Designing a nanobody against a nematode glutaredoxin domain

The target was a glutaredoxin domain-containing protein from the nematode Acrobeloides nanus, and the sequence used may represent just one domain of it. The binding site centered on an exposed stretch of beta strand, with a helix end on one side and a partly hydrophobic, partly acidic helical surface on the other. None of these binders was made or tested, so every structure and binding effect here is a prediction.

Target sequence: MFYLKISAGLFGLLSIINLTYGLKCPKISPCISPEDKSLRKEIDIAVKNHTVTVFSRTTCPFSKRVKAILRDNYHIKDLFIVEIDLHENMCGMLDCLNAESGIHTVPQVFVSGKFLGNHDIIKKLFESGLLDEILVDAKAI

Starting nanobody, 113 residues: QVQLQESGGGLVQAGGSLRLSCAASGNINLLAIMGWYRQAPGKEREFVAAITWWGSTKYADSVKGRFTISRDNAKNTVYLQMNSLKPEDTAVYYCASLSPNYWGQGTQVTVSS

Co-folded model of the target and the binder:
Amino acid sequence: MFYLKISAGLFGLLSIINLTYGLKCPKISPCISPEDKSLRKEIDIAVKNHTVTVFSRTTCPFSKRVKAILRDNYHIKDLFIVEIDLHENMCGMLDCLNAESGIHTVPQVFVSGKFLGNHDIIKKLFESGLLDEILVDAKAI
Amino acid sequence: QVQLQESGGGLVQAGGSLRLSCAASGNINLLAIMGWYRQAPGKEREFVAAITWWGSTKYADSVKGRFTISRDNAKNTVYLQMNSLKPEDTAVYYCASLSPNYWGQGTQVTVSS
């Protein structure tokens, strides 16, 4: 863990935390500009052309858990994973995902073009057995 | 990005029926899981029923066999058919989308003995 647990004041700790998580995007854009057009198209293609699409960061523990739930418990015929931290414009991707799903975080799981949930929702669906039913009904398994 | 509007609440005698509707507008891709919750005075909001875009349903034990959730995806509308109503069903009923969470304003259902 790259936290500096120093005796600095609360403001100093917040500054250190922000530096160590420097991947934070500084502004949420509504994703309506001409420059956002290619990002919207990329997201649209991913969610419409695949039965299950996961937007993820390779280093995010919650993204890793969702991918493990899907990979380890199901034989999903068409699982497409988009690692947004490998994308040239990760922050633009998050902005446009927020316009699509209403959340500015990963993971985000789409089934047949519908936003299904983040990590917490997928975990609840998995534990209740409803994720199994959704995947069967959507013909993902 | 989603607005939800409930309708169909009212006063009904015990043993009677009501049909609640929830009209959704906005981004239809956020309607994958829709549900009904209810809150009686002095109680926490409790789950009643849920339905997925693809047709799977779940019910609270207290309403199984009496309530039926359904949806019309062409109209973006979710329904709750409530049969064999009991005074214990008296509550404000809320429509919700569950991923992400959006809530309607609620509709009052009152079941008289």

Residues are numbered sequentially along each chain, with no antibody numbering scheme. In the starting model, the binder's CDR1 loop lay against target E100, S101, K114 and F115, with binder I33 reaching target L116 and L125. CDR2 covered target V111, K114 and the helical surface from L130 to A138, while CDR3 met target F115, L116 and I121. A script chose the mutations, and each round tried them on the working design, meaning the best one so far.

The first round tried S99K in CDR3, and the complex was predicted to hold together far less tightly than with the starting design. Binder S99 had donated or accepted a hydrogen bond at the backbone of target L116 and rested against I121. With lysine there, no reliable binding arrangement emerged. A long, charged side chain probably could not fit where a small hydroxyl had sat so close to the target's main chain. The mutation was dropped.

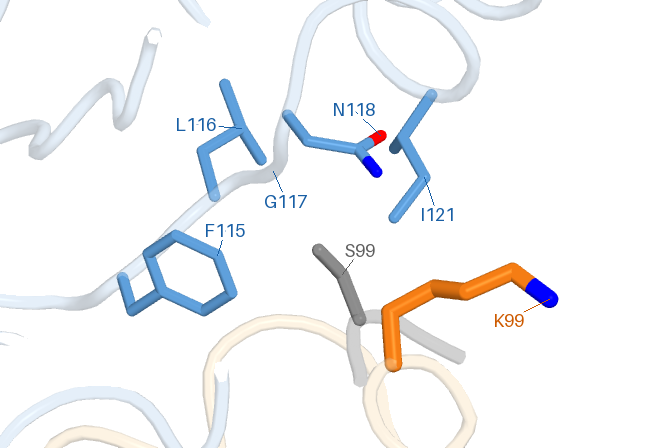
S99K near target F115, L116 and I121, with the old side chain in gray, the new one in orange and target residues in blue. Dashes in these pictures mark polar contacts in a single prediction; the description keeps to bonds found in a majority of the models.

Next came P100T/Y102Q, also in CDR3, and predicted binding improved. Binder T100 lay against target F115 as the proline had, and neither tyrosine nor glutamine at binder position 102 made a lasting contact. The differences appeared elsewhere. Binder S99 gave up target I121 but added a hydrogen bond to the backbone of F115, and binder N29 settled against target K114. Removing the rigid proline may have let the loop sit better along the strand, though the two mutations were not tested separately. Both entered the working design.

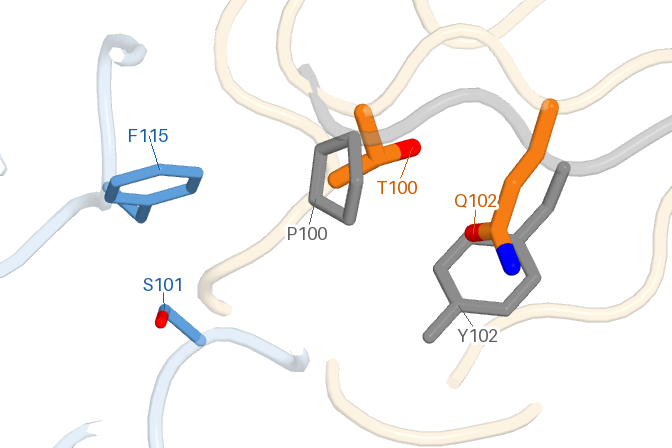
P100T/Y102Q, shown with target S101 and F115.

The N29F/S56F variant was predicted to engage the target much more weakly than the working design did. Binder N29, in CDR1, had hydrogen bonded to target K114 and paired backbone to backbone with F115. Binder S56, in CDR2, had lain against target E133 and hydrogen bonded to D137. The variant could not be placed with confidence. Bulky rings with no hydrogen bonding groups seemed poorly suited to these charged surroundings, but either could have been responsible, and neither was kept.

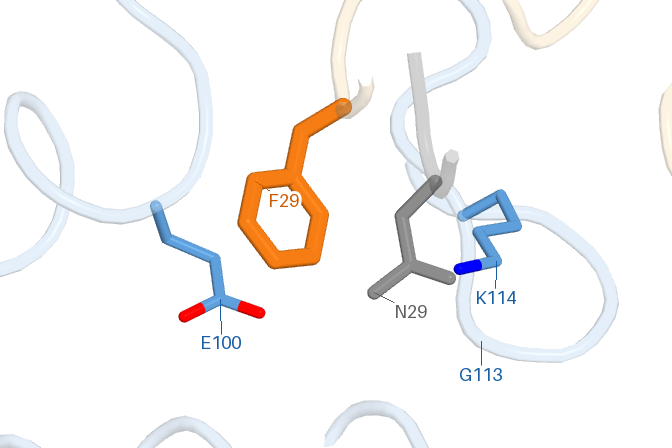
N29F beside target E100, G113 and K114.

With L30I in CDR1, the model gave reason to expect far weaker binding. Binder L30 had touched both S101 and F115 of the target. Isoleucine reached only S101, and the neighboring N29 lost its hold on target K114. Isoleucine has the same atoms as leucine but branches closer to the backbone, which may have shortened its useful reach and disturbed the loop. Leucine stayed.

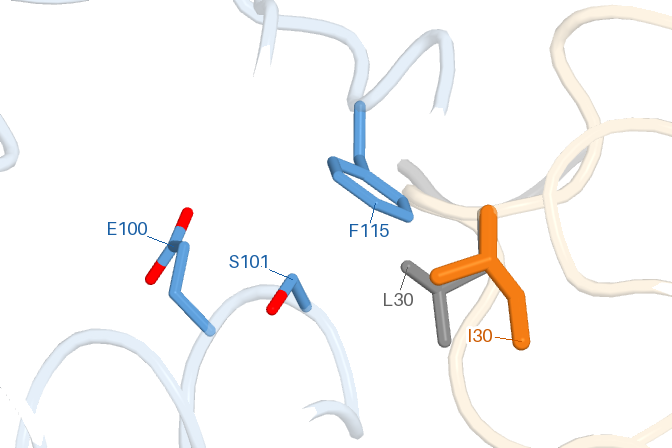
L30I with target E100, S101 and F115.

N29P brought a large loss in predicted affinity, and the model found no convincing way to dock it. Proline has neither asparagine's side-chain amide nor a backbone NH, and it restricts the shape of a loop. It was therefore likely to sacrifice both the hydrogen bond to target K114 and the backbone pairing with F115. The working design kept N29.

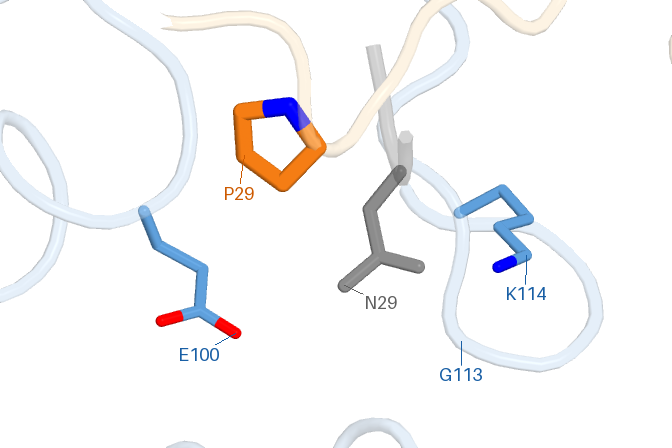
N29P next to target E100, G113 and K114.

The complex with T57G/L98K was also predicted to be far less stable than that of the working design. Binder T57 in CDR2 had only grazed target E133, and binder L98 in CDR3 had only grazed I121, so direct contacts did little to explain why this variant had no dependable docked structure. Glycine may have loosened CDR2, or lysine may have put a charge where the nanobody needed a nonpolar group. Both were discarded.

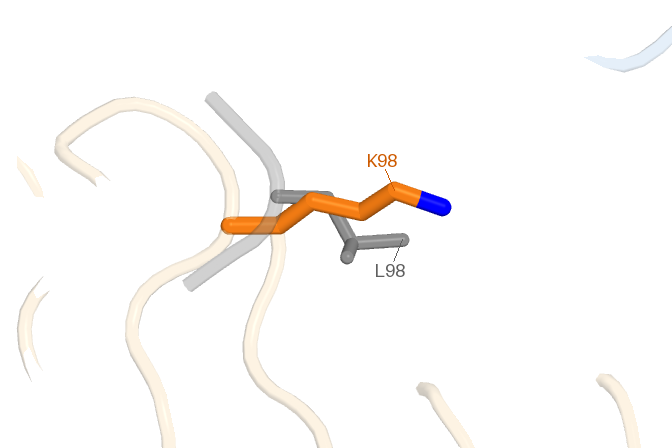
L98K, with no target residue close enough to be drawn.

For A32S/I33V in CDR1, predicted binding deteriorated sharply. Binder A32 had sat just within reach of target K114, F115 and L116, while I33 had pressed into the hydrophobic patch of L116, L125 and I134. The variant's position on the target was left uncertain. Valine might have underfilled the patch, or serine might have crowded the strand, and the pair could not distinguish these explanations. Neither was carried forward.

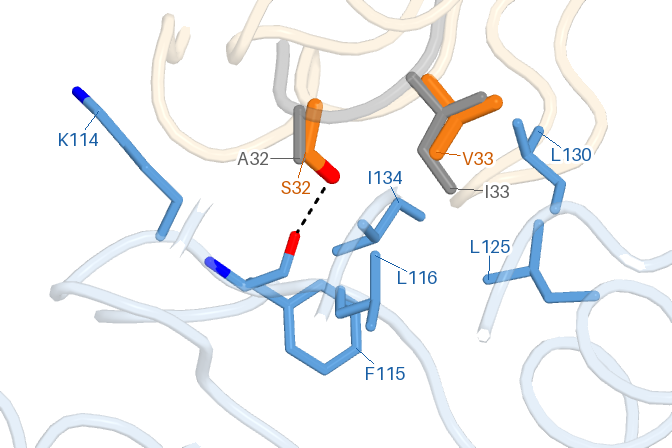
I33V and A32S with target K114, F115, L116, L125, L130 and I134.

The L98I variant was predicted to engage the target more strongly than the working design did. Like leucine, isoleucine only brushed target I121, so the contacts did not account for the gain. One possibility is that a nonpolar residue branched near the backbone steadied the base of CDR3. L98I joined the working design.

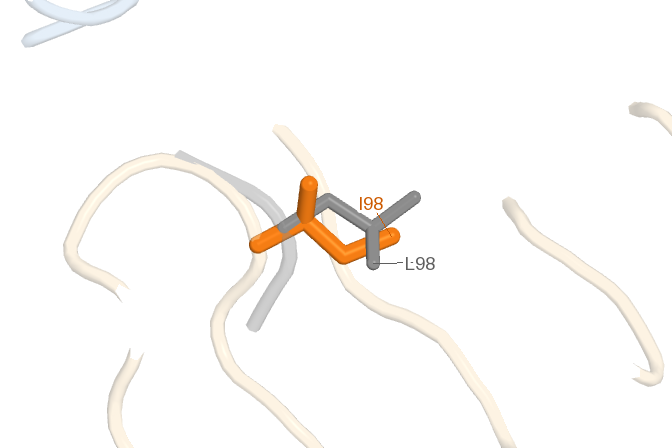
L98I, with no target residue near enough to appear.

N29Q/W54H was expected to make binding much weaker. Binder Q29 preserved the backbone pairing with target F115 but lost the side-chain contacts with K114. In CDR2, binder W54 had spanned target V111, K114, I134, D137 and A138, whereas the smaller, more polar histidine met only D137. Binder A32 gained contact with target K114 and T52 gained a hydrogen bond to D137, but T52 left L130 and S56 left E133. Both mutations removed contacts, so the loss could not be assigned to one, and both were dropped.

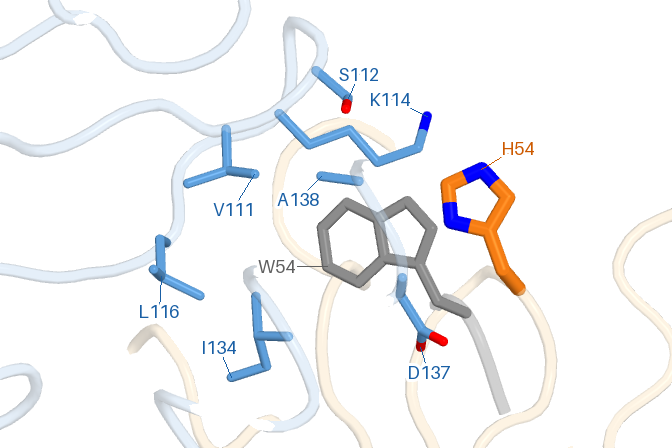
W54H among target V111, K114, L116, I134, D137 and A138.

K58F/T100V produced a loss in predicted affinity. Binder K58 in CDR2 had lain against target L130 and formed a salt bridge with E133. Phenylalanine touched both residues but could not pair with the charge, and again binder T52 lost target L130 and S56 lost E133. Binder V100 still met target F115, although it lacked threonine's hydroxyl. The ring may have displaced CDR2, but valine's share was unknown. The working design was unchanged.

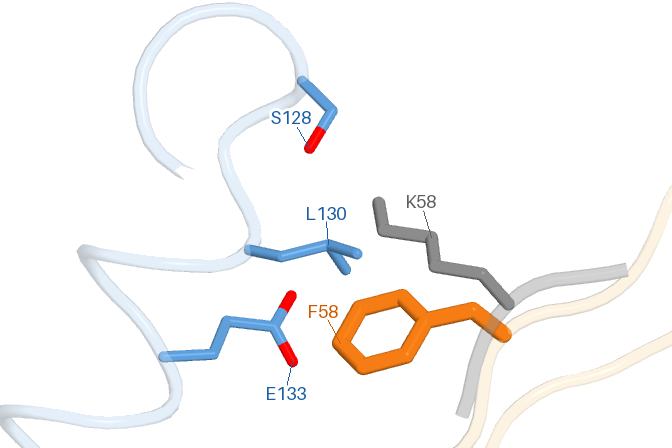
K58F with target S128, L130 and E133.

With T100S alone, the complex was predicted to be much weaker. Binder T100 had sat firmly against target F115, while serine only skimmed F115 and S101. Serine keeps the hydroxyl and lacks the methyl group, which suggested that this position needed some nonpolar bulk against the aromatic ring. Threonine was retained.

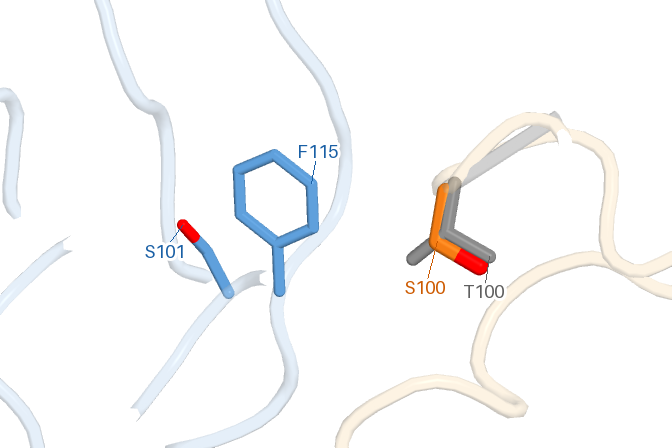
T100S beside target S101 and F115.

For S99T/T100H, predicted binding fell steeply. Binder S99 had been touching target F115 and L116 and hydrogen bonding to both backbones. Threonine lost all of this and leaned on I121 instead, while binder H100 stayed against F115. CDR1 changed too, as N29 moved its hydrogen bond from target K114 to E100 and L30 lost F115. CDR2 picked up new contacts with target S112 and D137. The added bulk may have pushed CDR3 off the strand, though neither mutation was isolated. Both were set aside.

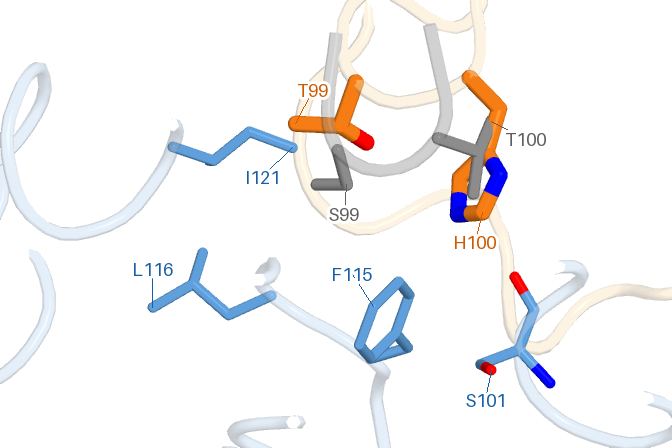
S99T/T100H with target S101, F115, L116 and I121.

The L30F/S56E variant was predicted to bind less strongly than the working design. Binder F30 kept target S101 and F115 and added E100, although binder N27 lost its hydrogen bond to the E100 backbone. Binder E56 touched target L130, E133, I134 and D137, but it gave up serine's hydrogen bonds to the two acids and brought a negative charge close to D137. That repulsion was a plausible cause, which left the value of the ring at position 30 unresolved. Neither mutation was kept.

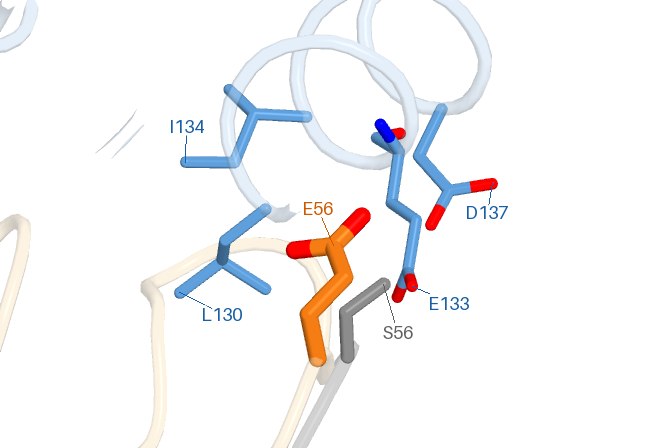
S56E near target L130, E133, I134 and D137.

L30Y/K58L was expected to make binding stronger. Binder Y30 held on to target S101 and F115 and extended to E100 and F110. Binder L58 gave up the salt bridge with target E133 and made only glancing contact with S128 and L130. Binder N27 switched its hydrogen bond from the backbone of target E100 to the side chain, and W54 gained contact with L116. Tyrosine's broader coverage was an appealing explanation, but the gain belonged to the pair. Both went into the working design.

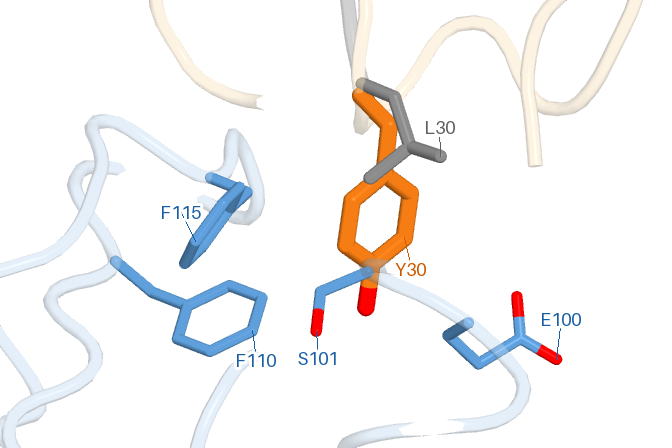
L30Y with target E100, S101, F110 and F115.

S99L caused a large drop in predicted affinity and left no trustworthy model of the complex. Leucine could not replace serine's hydrogen bonds to the backbone of target F115 and L116. Lysine and the threonine-containing variant had also fared badly, suggesting that there was little room here for anything larger than serine. S99 stayed.

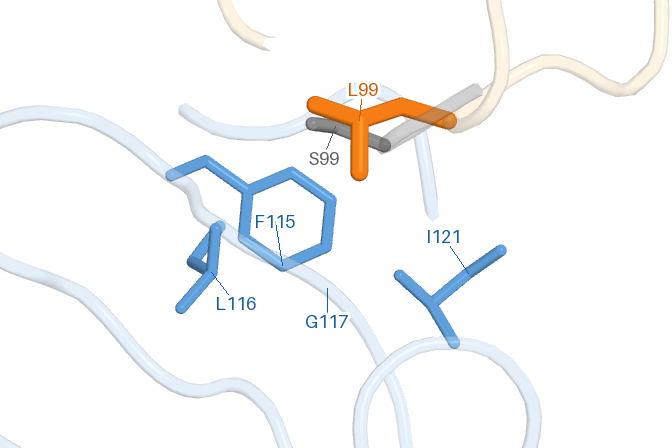
S99L beside target F115, L116, G117 and I121.

The best design overall carried L30Y/K58L/L98I/P100T/Y102Q. It was predicted to bind far better than the starting nanobody, and its interface was modelled with confidence.

Final sequence: QVQLQESGGGLVQAGGSLRLSCAASGNINYLAIMGWYRQAPGKEREFVAAITWWGSTLYADSVKGRFTISRDNAKNTVYLQMNSLKPEDTAVYYCASISTNQWGQGTQVTVSS

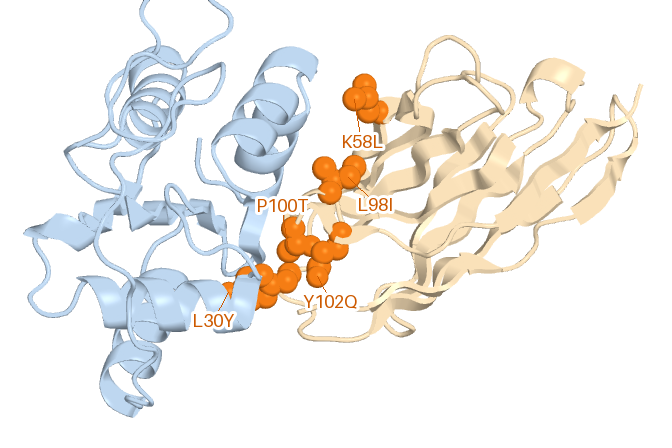
The whole final complex, with the target in pale blue, the binder in pale orange and side chains that differ from the start as orange spheres.

For this target, the predictions favored a binder that gripped the K114 to L116 strand with small polar residues and surrounded them with nonpolar contacts. Binder N29 bonded to target K114 and the F115 backbone, and S99 bonded to the backbone of F115 and L116. Every variant that replaced either fared much worse. Around target F115, the models favored threonine over serine at binder position 100 and leucine over isoleucine at position 30, where tyrosine reached further in the best design. Isoleucine was preferred at binder position 98, which ended up against target I121.

Toward the helices, the favored design kept binder I33 on target L116 and L125, the broad ring of W54 between strand and helix, and the small hydroxyl of S56 beside E133 and D137. Evidence for these came from paired mutations and was less direct. The salt bridge from binder position 58 was dispensable, at least alongside Y30. The predictions argued against extra bulk at binder position 99, proline at 29 and trimming the side chain at 100, and, more tentatively, against smaller residues at 33 and 54 or a negative charge facing the target's acidic helix.